The target was the bacterial thiamine biosynthesis protein ThiS.

Target sequence: MDNRRRIMNITLNGKEKEIAENTSVENLVNELKLKDTPIVAEISGKIIKPENYSSAILEEGNIVELIRFVGGG

Starting nanobody (the binder), numbered sequentially: DVQLVESGGGLVQAGGSLRVSCAASGRTLDDYFIGWFRQAPGKEREFVAAIDWSDGTTYYADSVKGRFTISRDSAKNTVYLQMNSLKPEDTAVYYCAAMRLRPGRGEYGRVQTKYWGQGTQVTVSS

Folding the sequences together gives this model.
């Protein structure tokens, strides 16, 4: 039990998503192919600075918003 | 309402530098991202850079990373875009934008532009 990787649930852009324990914001962004896309990452109401993506570890029940900059008026 | 006034555009040789400014007035910017889009003739307006007014966090399009620096002066309610190592493909009208977050619904959310400036022309000659 203690040595096995666990699955956690988060809400990503309004939908439930299963992720592995110890998943960082950086891991999530890479999995979704957003690494080079200018986005704002918000975790449960708190914006995560891009330089902190690798150290920001997601937790069970986090509400994650990935938000793009778009040019339309 | 927020009013945005750009200045500092002009003609510059490739490899040169230029700083454009965006002065904001009307209301507090605390909940806004302020930034820059650009539009070249025949192209859609594209994101360049933005700064989160509350904490100074910056965001850049890949095409400008390492060459452009966005910054702010809170006392003057002004955002600057320092553009270095300019290329002919940077030629465009540069628009200041005041933007807010909008959450997604099963898709990516959007930073929605609420206010636009009039634009300032930047021309980079080869």
């Amino acid at each position: 039990m203690d040595n096995r990787r666990r699955i956690m649930n988060i809400t990503l852009n309004g939908k439930e998503k299963e992720i592995a324990e110890n998943t960082s914001v950086e891991n999530l962004v890479n999995e979704l192919k957003l690494k080079d896309t200018p986005i704002v990452a918000e975790i449960s109401g708190k914006i995560i600075k891009p330089e902190n993506y690798s150290s920001a570890i997601l937790e069970e029940g986090n509400i994650v918003e990935l938000i793009r900059f778009v040019g339309g008026g | 309402d927020v009013q945005l006034v750009e200045s500092g555009g002009g003609l510059v040789q490739a490899g040169g530098s230029l700083r454009v400014s965006c002065a904001a007035s009307g209301r507090t910017l605390d909940d806004y991202f302020i930034g820059w889009f650009r539009q070249a003739p025949g192209k859609e307006r594209e994101f360049v850079a933005a700064i989160d007014w509350s904490d100074g966090t910056t965001y850049y399009a890949d095409s400008v990373k390492g060459r452009f620096t966005i910054s702010r002066d809170s006392a003057k309610n002004t955002v600057y875009l320092q553009m270095n190592s300019l290329k002919p493909e940077d030629t465009a009208v540069y628009y200041c934008a005041a933007m807010r977050l909008r959450p997604g619904r099963g898709e990516y959310g959007r930073v929605q532009t609420k206010y636009w400036g009039q634009g300032t022309q930047v021309t980079v000659s080869s």

All structures and binding effects here were computed, and confirming them would take experiments.

## Variant 1: P103H

P103H, in CDR3, was predicted to stabilize the complex and became the baseline. Proline had only grazed target Glu65, whereas histidine lay against target Glu42 and hydrogen-bonded to it. A donor beside this acidic patch probably helped, as may a new backbone hydrogen bond between binder Val111 and target Val70.

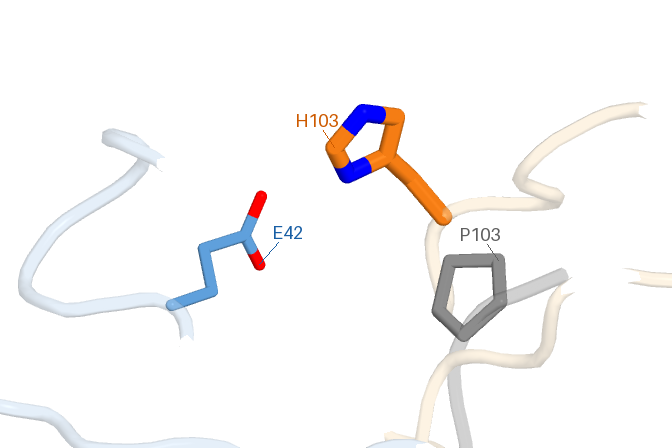
P103H near target Glu42, with the old side chain gray, the new one orange and target residues blue. Each close-up shows one of several predicted models, with close polar atoms joined by dashes; the description keeps to bonds found in a majority of the models.

## Variant 2: D55Q

D55Q, in CDR2, left predicted affinity about the same and was not kept. Aspartate had been marginally in reach of target Lys49, and glutamine found no lasting partner, suggesting that this peripheral charge contributed little.

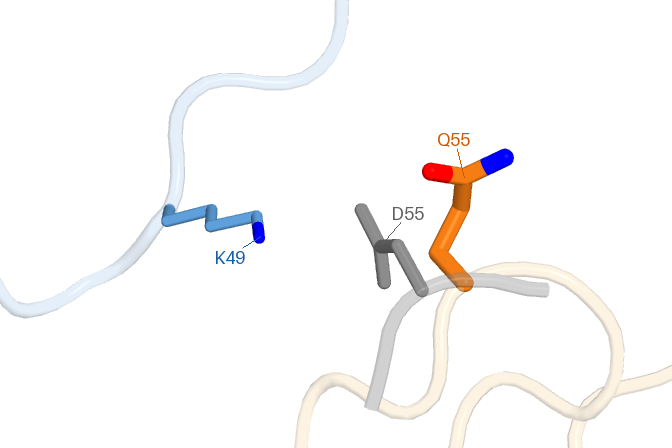
D55Q with target Lys49.

## Variant 3: Y59F/V111F

With Y59F/V111F, predicted binding was stronger, and both substitutions entered the baseline. In CDR2, Phe59 kept the tyrosine's contacts with target Val40, Pro50 and Phe69, exchanging Pro38 for Ile47. In CDR3, Phe111 reached target Val40 and Ile67 as well as Phe69, although the backbone bond to Val70 was lost. Fuller coverage of this hydrophobic surface was the likely benefit, but neither substitution was tested alone.

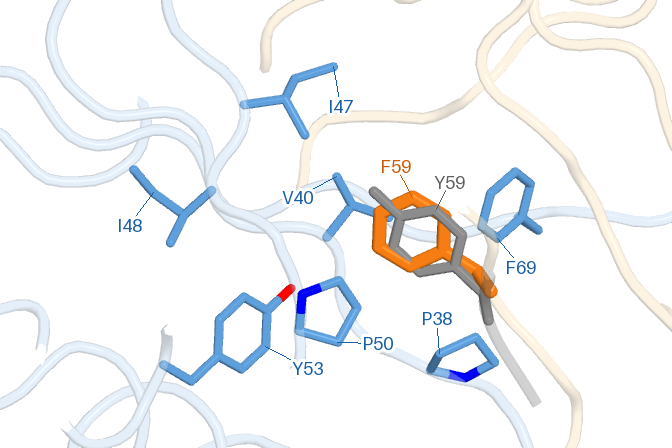
Y59F among target Pro38, Val40, Ile47, Pro50 and Phe69.

## Variant 4: G106L

Predicted affinity was far lower with G106L in CDR3, so the baseline stood. Glycine had formed a backbone hydrogen bond with target Asn13, which leucine only brushed. Nearby, binder Tyr108 lost its hydrogen bond to target Leu32 and its contacts with Ile39 and Leu66. The loop may have needed glycine's small size or flexibility.

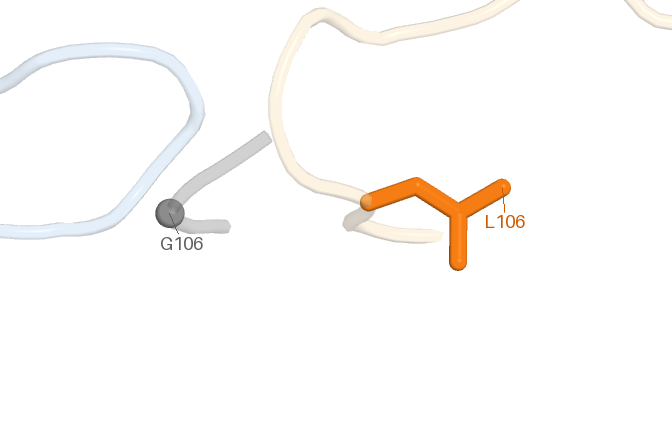
G106L, with the old binder overlaid on the new pose and no target residue close enough to draw.

## Variant 5: L101R

L101R, in CDR3, was level with the baseline by the score and was set aside. Leucine had rested on target Ile67, while arginine merely skimmed Ile47, and binder His103 lost its hydrogen bond to target Glu42. New bonds from the backbone of binder Asp62 and Ser63 to target Asp36 may have offset these losses.

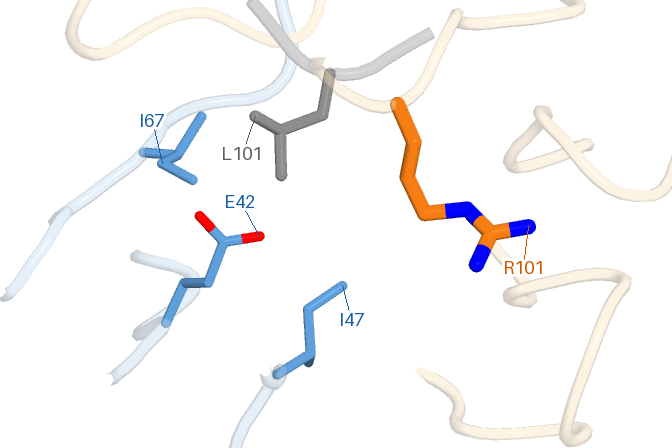
L101R with target Glu42, Ile47 and Ile67.

## Variant 6: F59D/L101M/E107N

F59D/L101M/E107N was far inferior by the score and was dropped. The variant could not be placed reliably on the target, leaving its contacts unknown. In the baseline, Phe59 had covered target Val40, Ile47, Pro50 and Phe69, Leu101 had met target Ile67, and Glu107 had hardly reached target Asn13. Putting a carboxylate into the hydrophobic site of Phe59 was a plausible cause, though not isolated.

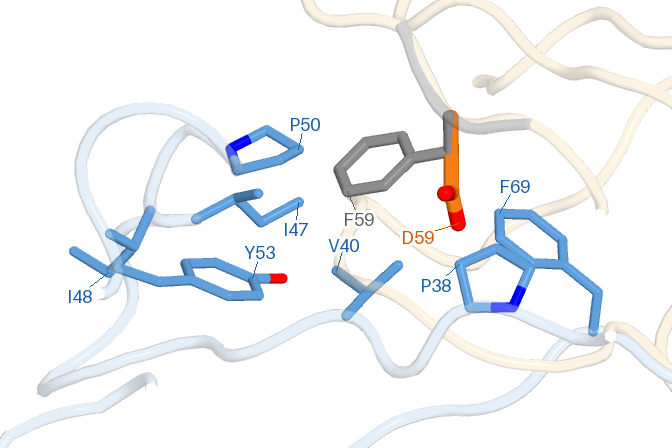
F59D overlaid on the earlier pose, among target Val40, Ile47, Pro50 and Phe69.

## Variant 7: F59Y/H103P/Y108D

F59Y/H103P/Y108D was predicted to destabilize the complex and was not adopted. Binder Tyr59 touched target Ile39 instead of Ile47, and Pro103 could not replace histidine's hydrogen bond to target Glu42. In CDR3, Asp108 made a backbone hydrogen bond to target Arg68 but gave up the tyrosine's packing against Leu32, Ile39, Leu66 and Arg68. Undoing two earlier substitutions might have been enough to explain the decline.

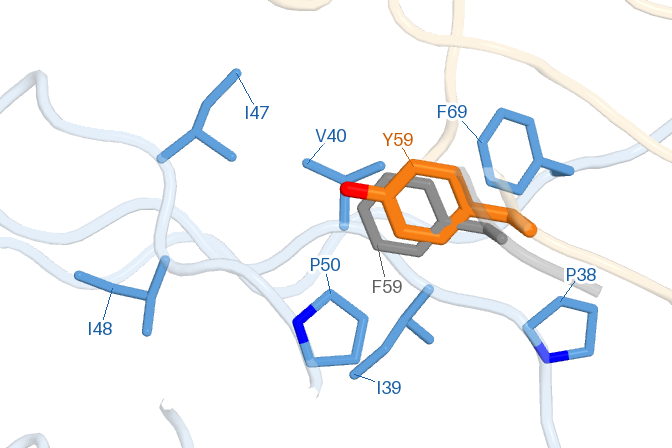
F59Y with target Ile39, Val40, Ile47, Pro50 and Phe69.

## Variant 8: G104Y

Predicted binding was essentially unchanged by G104Y in CDR3, and glycine stayed. Tyrosine made no persistent contact, and the glycine's backbone bond to target Glu65 disappeared. So did the bond between binder Gly106 and target Asn13, suggesting that its loss alone had not explained G106L.

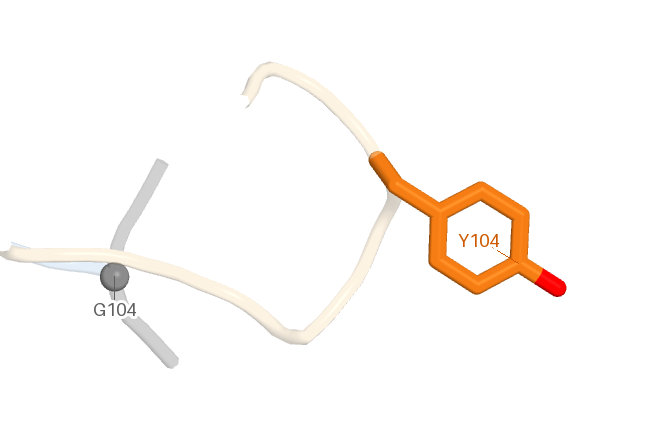
G104Y, with the old binder overlaid on the new pose and no target residue within drawing range.

## Variant 9: Y108G

Y108G made no appreciable difference to predicted affinity and was not retained. Tyrosine had hydrogen-bonded to the backbone of target Leu32 and lain against Leu32, Ile39, Leu66 and Arg68, while glycine made only glancing contacts. The contacts did not readily explain this tolerance, although binder Asp62 and Ser63 again gained bonds to target Asp36.

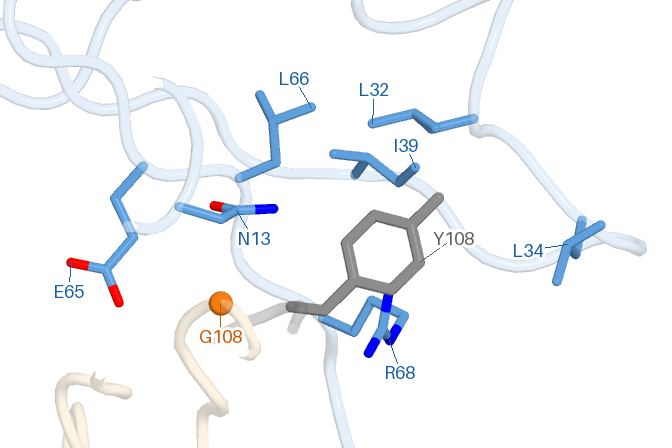
Y108G with target Leu32, Ile39, Leu66 and Arg68.

## Variant 10: D52H/T57V/L101R

Predicted affinity was higher for D52H/T57V/L101R, which became the baseline. In CDR2, His52 settled against target Ile47, which aspartate had scarcely reached, and Val57 added Ile47 to the threonine's contact with target Lys49. Binder Arg101 kept leucine's contact with target Ile67 and formed a salt bridge with Glu42, which lost its bond to binder His103. Binder Phe111 and Thr113 also gained backbone bonds to target Val70.

Since L101R alone had been neutral, the gain probably required one or both CDR2 substitutions, either for their own packing or to help position the arginine.

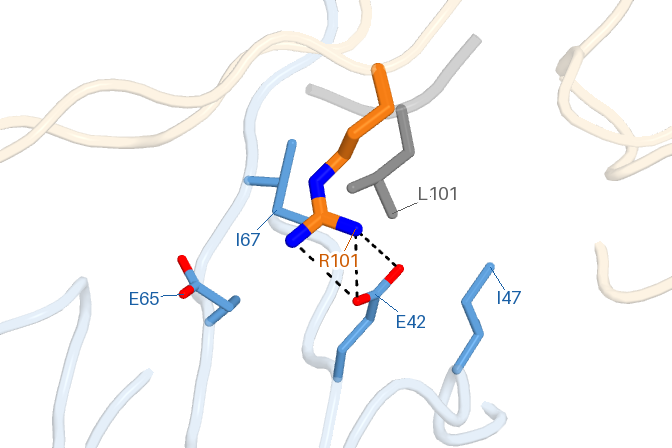
L101R among target Glu42, Ile47, Glu65 and Ile67.

## Variant 11: V57T/F59Y/F111V

V57T/F59Y/F111V restored three starting residues, and predicted binding was weaker, so the baseline held. Binder positions 57 and 59 both lost target Ile47, position 59 also lost Pro38 and Pro50, and the smaller Val111 no longer reached target Val40. This supported the value of nonpolar coverage without singling out one position.

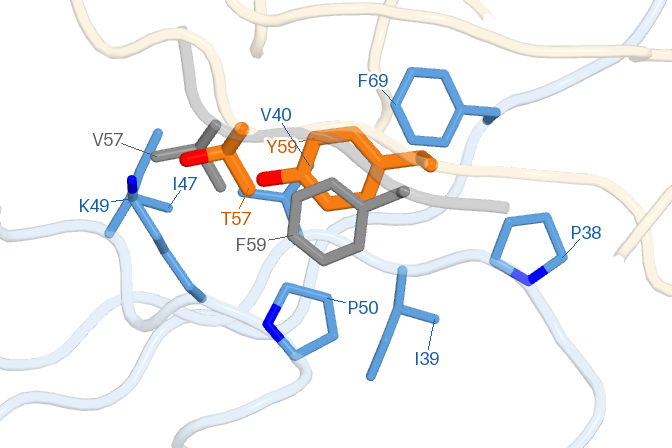
F59Y and V57T with target Pro38, Val40, Ile47, Lys49 and Pro50.

## Variant 12: Q112E/T113V

By the score, Q112E/T113V in CDR3 was comparable to the baseline, and it was not carried forward. Glutamate lost the glutamine's hydrogen bond to target Gly72 and most of its contact with Val70. Valine lacked the threonine's side-chain bond to target Val70 but preserved the backbone pairing, which may have mattered more.

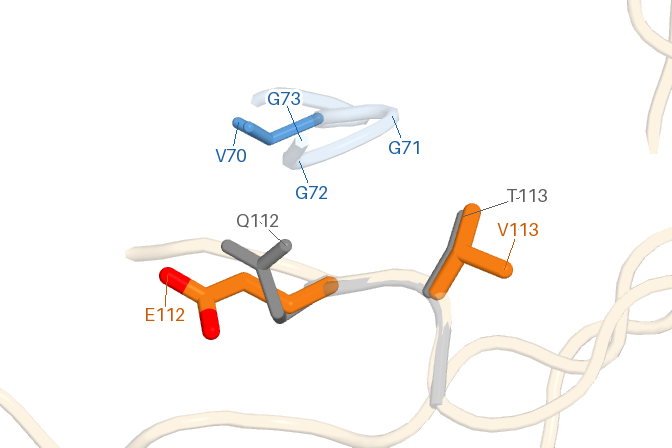
T113V and Q112E beside target Val70, Gly71, Gly72 and Gly73.

## Variant 13: A50D/G109P

A50D/G109P was predicted to destabilize the complex severely and was discarded. No dependable binding geometry emerged. Previously, Ala50 in CDR2 had touched target Phe69, and Gly109 in CDR3 had paired with the backbone of target Leu66 and Arg68. Aspartate would put a charge against an aromatic ring, and proline lacks the amide hydrogen used in strand pairing, so either could have been responsible.

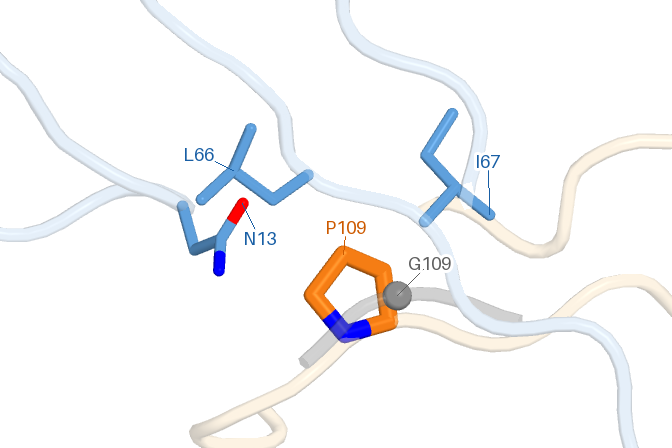
G109P with target Asn13, Leu66 and Ile67.

## Variant 14: E107R/Y108D/R110I

Predicted affinity held roughly steady with E107R/Y108D/R110I in CDR3, and the baseline remained. Neither Arg107 nor Asp108 engaged the target consistently, whereas the tyrosine had contacted target Leu32 and Arg68. Binder Ile110 kept the arginine's contact with target Val70 and added Arg68, possibly compensating.

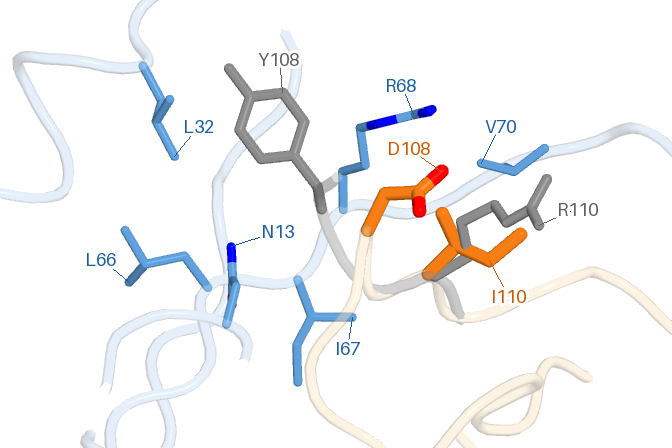
R110I and Y108D with target Leu32, Leu66, Arg68 and Val70.

## Variant 15: F33R/G106R/G109N

F33R/G106R/G109N gave much weaker predicted binding and was rejected. Its placement was too uncertain to assign contacts. Phe33 in CDR1 had rested on target Ile47 and Phe69, a nonpolar surface poorly suited to arginine. Replacing binder Gly106 near target Asn13 and the strand-pairing Gly109 could also have distorted CDR3, but these effects could not be separated.

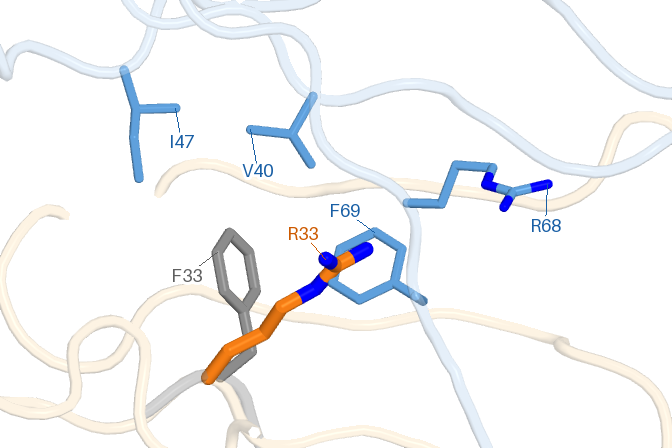
F33R overlaid on the earlier pose, with target Val40, Ile47, Arg68 and Phe69.

## Variant 16: F59N/G104I

F59N/G104I was markedly inferior by the score and was not kept. Binder Asn59 hydrogen-bonded to the backbone of target Ile39 and still touched Phe69, but lost the ring's contacts with Pro38, Val40, Ile47 and Pro50. Binder Ile104 had no stable partner, where glycine had grazed target Asn13. Because position 104 had earlier tolerated tyrosine, losing Phe59 was the likelier cause.

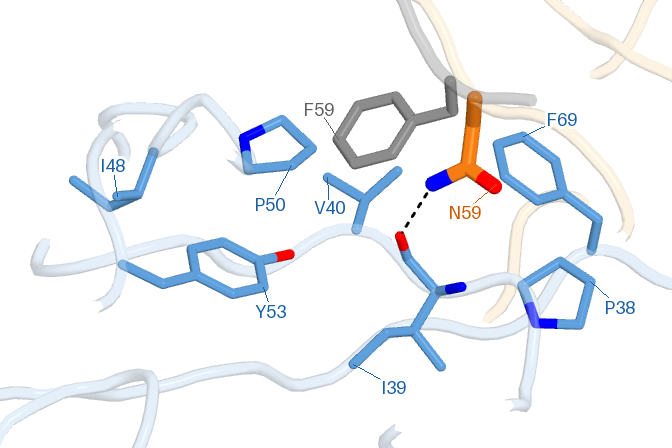
F59N among target Pro38, Ile39, Val40, Pro50 and Phe69.

## Final design and target preferences

Variant 10 was the best overall, carrying D52H/T57V/Y59F/L101R/P103H/V111F. It was far superior to the starting nanobody by the score, and its interface was modelled with confidence.

Final sequence: DVQLVESGGGLVQAGGSLRVSCAASGRTLDDYFIGWFRQAPGKEREFVAAIHWSDGVTFYADSVKGRFTISRDSAKNTVYLQMNSLKPEDTAVYYCAAMRRRHGRGEYGRFQTKYWGQGTQVTVSS

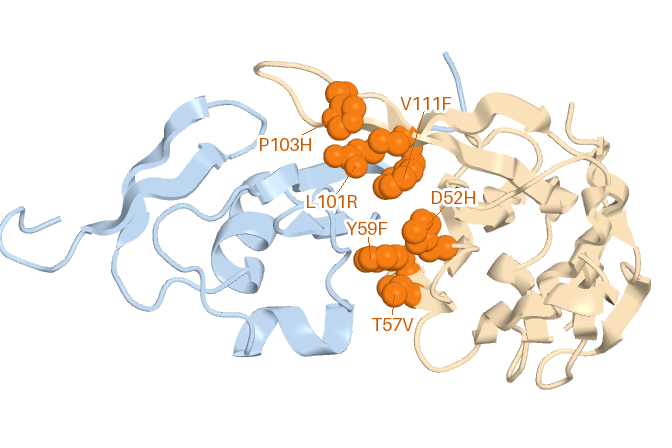
The final complex, with the target pale blue, the binder pale orange and side chains that differ from the start as orange spheres.

The predictions favored hydrophobic coverage of target Val40, Ile47, Ile67 and Phe69. On the binder, that meant phenylalanine at 33, 59 and 111, supported by Phe47, Ala50, His52, Val57 and Met99. They also favored a hydrogen-bond donor or positive charge facing target Glu42, supplied first by binder His103 and then, alongside the CDR2 substitutions, by Arg101. Binder positions 109, 111 and 113 paired through their backbone with the target strand from Leu66 to Val70.

The substitutions tried at binder positions 55, 104, 107, 108, 110, 112 and 113 included tolerated ones but brought no predicted gain. The predictions argued against bulk at 106 and, from combined substitutions only, against small polar residues at 59, charges at 33 or 50, and replacing Gly109.